# An antibody Fv against a fungal EthD domain-containing protein

The target was an EthD domain-containing protein from Herpotrichiellaceae: MSAGRQPYIRISIFIKRKPGTSSEEFHTHWSGVHADVVRSLPGYLHLCKRYTQFHALPEYQDQEKVMGLPVLPFDGIVEIWIESVDKYVRHVSQEDIVKALAADEQQFMTREDAFIMVGYETLEIGEPVPGFA
The starting binder was an antibody Fv, with heavy chain HC and light chain LC: VH: QVQLQESGAEVMKPGASVKISCKATGYKLTRGALEWVKQRPGHGLEWIGEILPIIGQTYYNEKFKGKATFTADTSSNTAYMQLSSLTSEDSAVYYCARDYEGESYWGQGTTLTVSS VL: DIELTQSPATLSVTPGDSVSLSCRASQSVDDFLHWYQQKSHESPRLLIKYANELASGIPSRFSGSGSGTDFTLSINSVETEDFGMYFCQQVGEFPFTFGGGTKLEIK

Every structure and every binding result described here was computed by a model; none was measured. Residues are numbered sequentially along each chain.

The site lay mostly on target helices, with a short loop at L41, P42 and G43 and another loop residue at Q94. It mixed greasy patches (V33, V37, L47, I97) with acidic residues (D36, D96, D104) and basic ones (K87, R90, K99).

In the starting model, HC covered one side. Its R31 formed a salt bridge with the target's D36, although the target's like-charged R39 was close by. HC L52 packed against S40, I54 against V33, D36 and V37, and I55 against V37. HC Y59 packed on D96 and hydrogen-bonded to the backbone of D96 and A100. LC covered the other side. Its D30 and D31 formed salt bridges with the target's R90 and K87, D31 also contacted H46, and F32 sat among G43, H46, L47 and H91. LC Y50 packed on H46, while F94 and F96 lay against P42.

Each step below tested one substitution in the parent, meaning the best design at that point.

## Step 1: V to L at LC position 91

LC V91 sat in CDR-L3 and made only marginal contact with the target's H91. The substitution lengthened an aliphatic side chain without changing its character.

Following V to L at LC position 91, the complex with the target was predicted to be about equally stable, and the parent was kept. L91 touched H91 as lightly as V91 had, while the neighboring LC D30 gained packing on the target's K87. The likely reason for the flat result is that one greasy side chain replaced another at the edge of the contact.

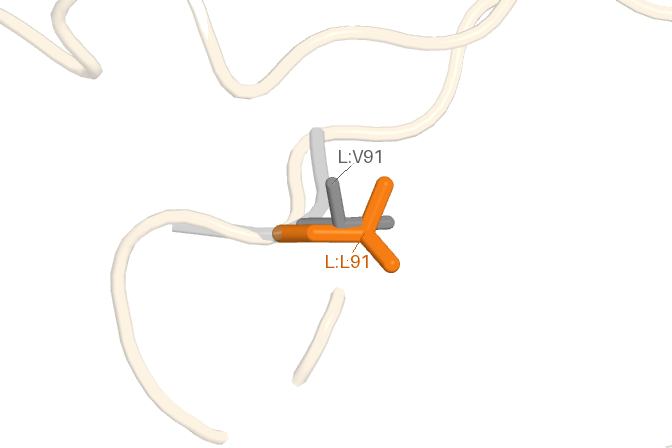
Close-up of V to L at LC position 91, with the old side chain in gray and the new one in orange; no target residue, which would be blue, is close enough to be drawn. The close-ups each come from a single predicted structure, whose polar contacts are dashed; the text follows the consensus of the predictions, so the two can differ.

## Step 2: Y to S at LC position 50

LC Y50, in CDR-L2, packed its aromatic ring on the target's H46. Serine is small and polar, with no ring.

As a result of Y to S at LC position 50, predicted affinity fell sharply, so the parent stayed in place. The model gave no reliable placement for this variant, so its new contacts cannot be described. The probable cause is the loss of the aromatic surface that had covered H46.

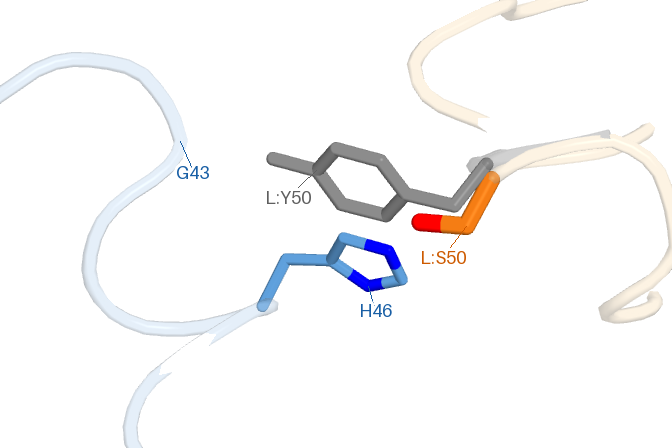
Close-up of Y to S at LC position 50, laid onto the parent's pose, with the target's G43 and H46 drawn.

## Step 3: F to L at LC position 32

LC F32, in CDR-L1, was the light chain's most broadly connected residue, packing on the target's G43, H46, L47 and H91. Leucine is also hydrophobic, but it is not aromatic.

With F to L at LC position 32 in place, the target was predicted to be engaged far worse than by the parent, which was retained. Again the model settled on no dependable pose, so the lost contacts cannot be itemized. The drop suggests that hydrophobicity alone was not enough here, and that the flat ring suited a pocket lined by two histidines.

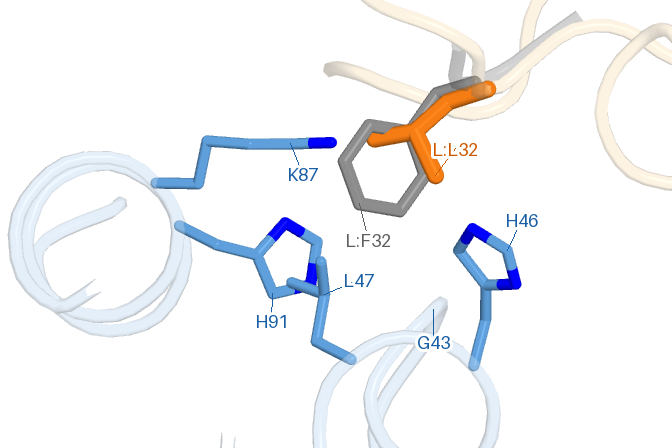
Close-up of F to L at LC position 32, with the target's G43, H46, L47, K87 and H91 drawn.

## Step 4: I to N at HC position 54

HC I54, in CDR-H2, packed on the target's V33, D36 and V37. Asparagine is polar and gives up the greasy surface facing the two valines.

The model indicated that I to N at HC position 54 left the interface with the target essentially intact, and the parent was unchanged. N54 stayed near the same three residues but with much thinner contact. Those weaker contacts would suggest a loss, so they do not explain the even result.

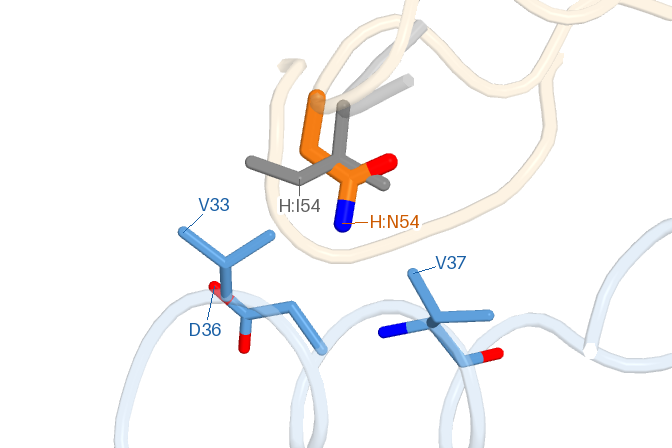
Close-up of I to N at HC position 54, with the target's V33, D36 and V37 drawn.

## Step 5: G to P at LC position 92

LC G92, in CDR-L3, made a hydrogen bond to the target's Q94 through its own backbone. Proline replaces the most flexible residue with a rigid one.

G to P at LC position 92, within the binding region of the binder, was predicted to disfavor binding to the target, and the parent was kept. No trustworthy pose emerged, so the fate of the Q94 hydrogen bond is unknown. Proline's rigidity may have been incompatible with the loop shape that glycine allowed.

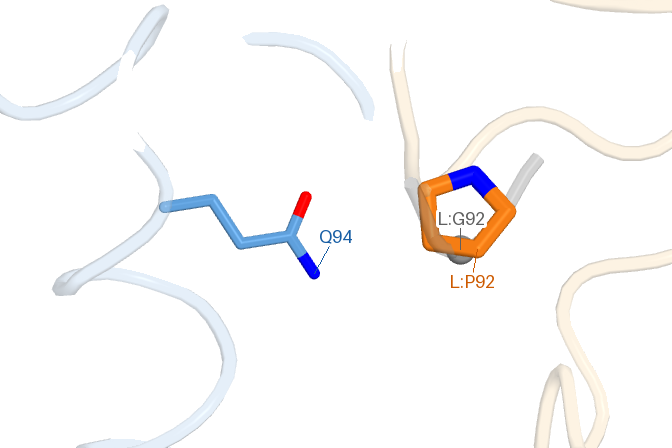
Close-up of G to P at LC position 92, with the target's Q94 drawn.

## Step 6: I to V at HC position 54

This step returned to HC I54 and its packing on the target's V33, D36 and V37. Valine is also branched and hydrophobic, but slightly smaller.

With I to V at HC position 54 in place, binding to the target was predicted to be stronger than for the parent, and this variant became the new parent. V54 kept all three contacts, and HC A33 gained packing on the target's S40. A slightly smaller greasy side chain may have let the neighboring residues settle closer, though the contacts only hint at this.

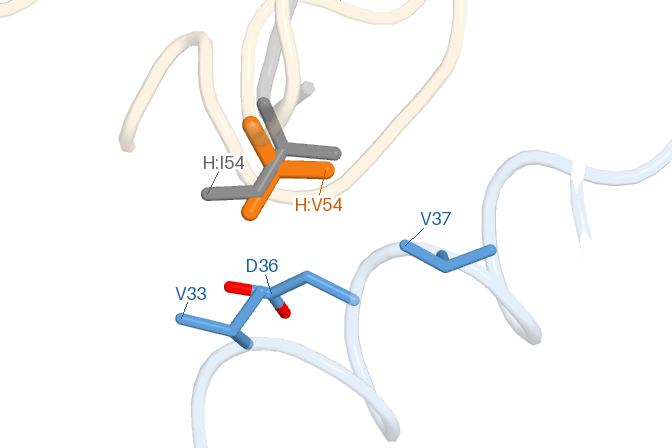
Close-up of I to V at HC position 54, with the target's V33, D36 and V37 drawn.

## Step 7: G to Y at LC position 92

LC G92 still held its backbone hydrogen bond to the target's Q94. Tyrosine added a large aromatic side chain at this position.

Following G to Y at LC position 92, the complex with the target was predicted to be about equally stable, so the parent was not replaced. Y92 kept the backbone hydrogen bond to Q94. Elsewhere, HC I55 gained packing on A100, while LC D31 lost its salt bridge with K87. The gain and the loss may have offset each other. Bulk alone was evidently tolerated here, which fits rigidity as the problem with proline.

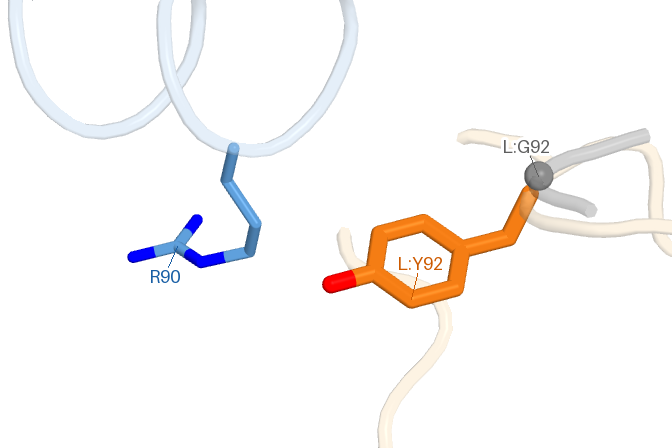
Close-up of G to Y at LC position 92, with the target's R90 drawn.

## Step 8: F to A at LC position 32

LC F32 still packed on the target's G43, H46, L47 and H91. Alanine removes nearly all of that side chain.

As a result of F to A at LC position 32, predicted affinity decreased, and the parent stayed. A32 had no lasting contact with the target, and LC D31 lost its salt bridge with K87. The likely reason is the missing aromatic bulk, since the same salt bridge was also lost in step 7 without a predicted penalty.

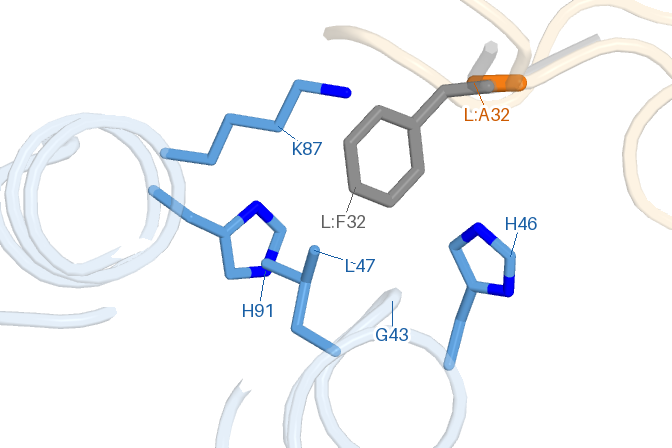
Close-up of F to A at LC position 32, with the target's G43, H46, L47, K87 and H91 drawn.

## Step 9: Q to Y at HC position 57

HC Q57, in CDR-H2, packed on the target's K99. Tyrosine is larger and aromatic, yet still able to hydrogen-bond.

With Q to Y at HC position 57 in place, the target was predicted to be engaged better than by the parent, and the variant was carried forward. Y57 packed on K99, A100 and A103, and HC I55 gained packing on D104. The wider reach of the ring across this helix probably accounts for the gain.

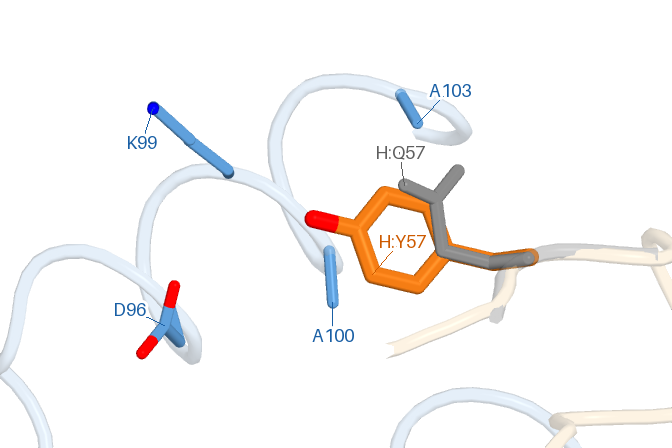
Close-up of Q to Y at HC position 57, with the target's D96, K99, A100 and A103 drawn.

## Step 10: Y to I at HC position 59

In the new parent, HC Y59 packed on the target's D96, but its earlier hydrogen bonds to the target's backbone were no longer present. Isoleucine is smaller, aliphatic and unable to hydrogen-bond through its side chain.

The model indicated that Y to I at HC position 59 strengthened the interface with the target, making this variant the next parent. I59 still packed on D96. Nearby, HC Y57 gained a hydrogen bond to D96 but lost its packing on A103, and LC F94 gained both packing and a backbone hydrogen bond on Q94. The smaller side chain may have made room for Y57 to reach D96.

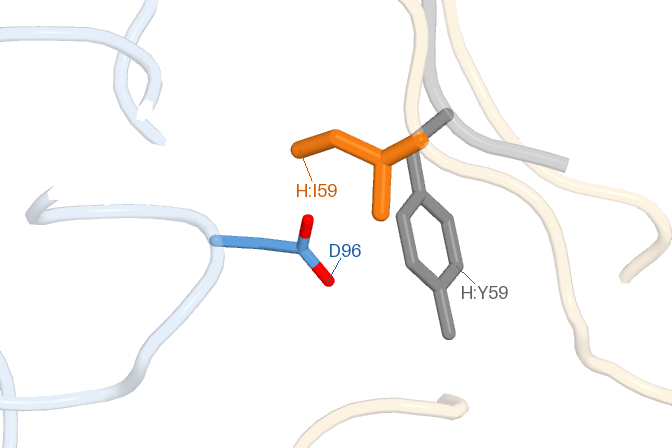
Close-up of Y to I at HC position 59, with the target's D96 drawn.

## Step 11: F to V at LC position 32

LC F32 kept its packing on the target's G43, H46, L47 and H91. Valine is hydrophobic, but short and not aromatic.

F to V at LC position 32, within the binding region of the binder, was predicted to disfavor binding to the target strongly, and the parent was retained. V32 made only slight contact with H46. LC D31 lost its packing on H46 and its salt bridge with K87, and LC F94 lost its backbone hydrogen bond to Q94. As with leucine and alanine, the missing ring is the likeliest cause.

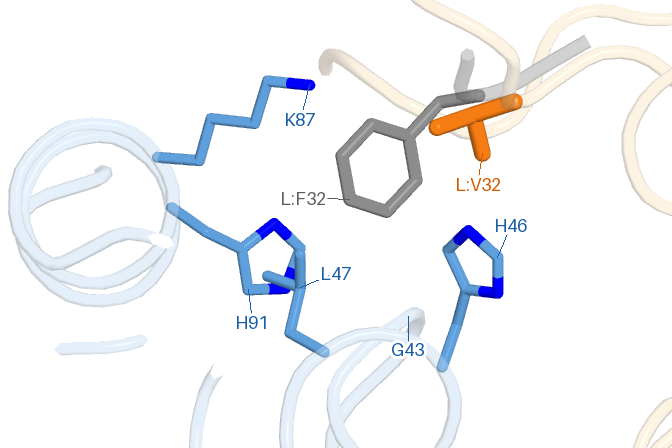
Close-up of F to V at LC position 32, with the target's G43, H46, L47, K87 and H91 drawn.

## Step 12: E to K at LC position 93

LC E93, in CDR-L3, only grazed the target's Q94. Lysine reversed its charge.

With E to K at LC position 93 in place, binding to the target was predicted to be about the same as for the parent, which was kept. K93 grazed Q94 just as lightly, and LC G92 gained a backbone hydrogen bond to the target's H91. Q94 is uncharged, so reversing the charge beside it probably mattered little.

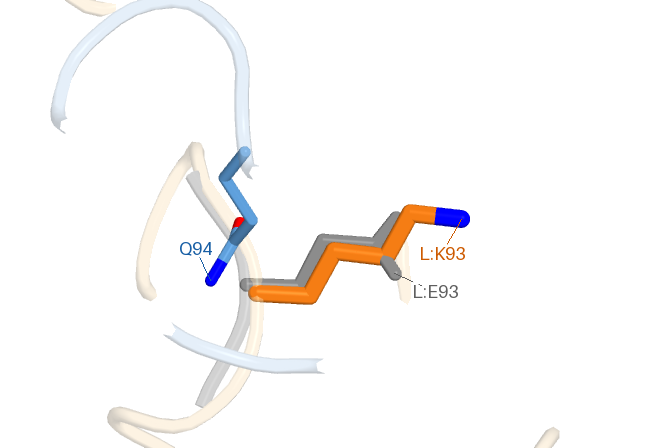
Close-up of E to K at LC position 93, with the target's Q94 drawn.

## Step 13: G to A at HC position 32

HC G32, in CDR-H1, made a backbone hydrogen bond to the target's S40. Alanine adds a single methyl group.

Following G to A at HC position 32, the complex with the target was predicted to be about equally stable, and the parent did not change. A32 made only faint contact with S40, without the hydrogen bond, and LC F32 lost its packing on G43. Neither loss explains the level result.

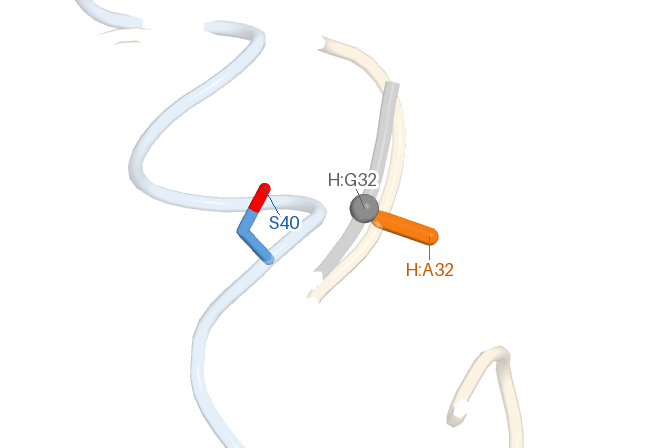
Close-up of G to A at HC position 32, with the target's S40 drawn.

## Step 14: L to F at HC position 52

HC L52, in CDR-H2, packed on the target's S40. Phenylalanine offered a larger, aromatic surface.

As a result of L to F at HC position 52, predicted affinity held about level, so the parent remained. F52 packed on V37, S40, L41 and A100. HC Y57 regained packing on A103 but lost its hydrogen bond to D96, and the backbone hydrogen bond to S40 passed from HC G32 to HC A33. LC F32 also gained packing on K87. The added packing may have been offset by the lost polar contact.

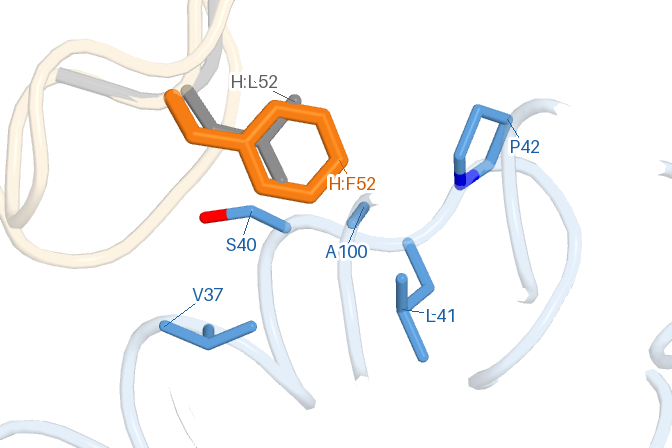
Close-up of L to F at HC position 52, with the target's V37, S40, L41, P42 and A100 drawn.

## Step 15: L to M at HC position 34

HC L34, in CDR-H1, had no lasting contact with the target. Methionine is similarly hydrophobic but more flexible.

With L to M at HC position 34 in place, the target was predicted to be engaged about as well as by the parent, which was kept. M34 also made no lasting contact, though LC F32 gained packing on K87. A conservative change away from the target would be expected to have little effect.

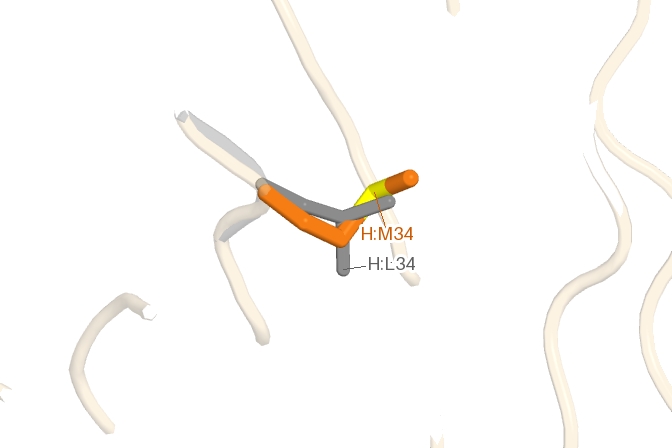
Close-up of L to M at HC position 34, with no target residue close enough to be drawn.

## The final design

The best design was the parent that emerged from step 10. It carried three HC substitutions: I to V at position 54, Q to Y at position 57 and Y to I at position 59. Together they were predicted to bind far better than the starting design, with a confidently modelled interface.

The final binder, HC and LC: VH: QVQLQESGAEVMKPGASVKISCKATGYKLTRGALEWVKQRPGHGLEWIGEILPVIGYTIYNEKFKGKATFTADTSSNTAYMQLSSLTSEDSAVYYCARDYEGESYWGQGTTLTVSS VL: DIELTQSPATLSVTPGDSVSLSCRASQSVDDFLHWYQQKSHESPRLLIKYANELASGIPSRFSGSGSGTDFTLSINSVETEDFGMYFCQQVGEFPFTFGGGTKLEIK

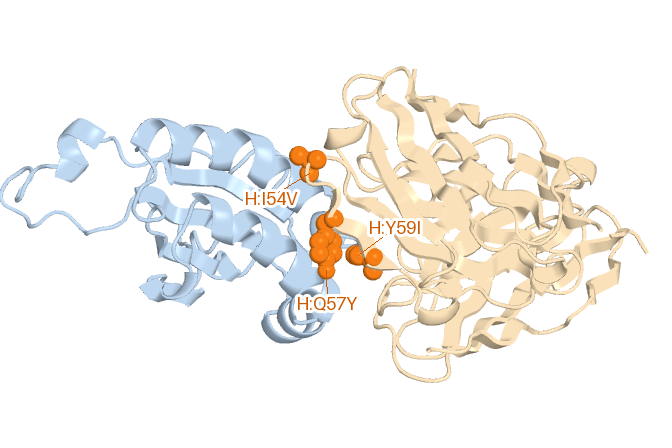
The whole final complex, with the target in pale blue, the binder in pale orange and the side chains that differ from the start shown as orange spheres.

## What this target wants from a binder

The predictions favor an aromatic anchor at LC position 32, facing the target's G43, H46, L47 and H91. Leucine, valine and alanine were all predicted to be worse there, so aliphatic replacements are best avoided. LC position 50 also appears to need its tyrosine against H46, although serine was the only alternative tried. At LC position 92, glycine and tyrosine were both acceptable, whereas proline was not.

On HC, the predictions favor a compact, branched hydrophobic residue at position 54, facing V33, D36 and V37. Valine ranked above isoleucine, and asparagine was about level with isoleucine. Tyrosine at position 57 suits the helix around K99 and A100, and isoleucine at position 59 was preferred over tyrosine once Y57 was present. Whether isoleucine would help without Y57 was not tested.

HC positions 32, 34 and 52 and LC positions 91 and 93 tolerated the single changes tried, so they look less decisive. More contacts did not guarantee a better prediction, as position 52 showed. The charged pairs, HC R31 with D36, LC D30 with R90 and LC D31 with K87, match the target's charges and seem sensible to keep. None of those three binder residues was varied, however, so their importance is inferred from the modelled contacts alone.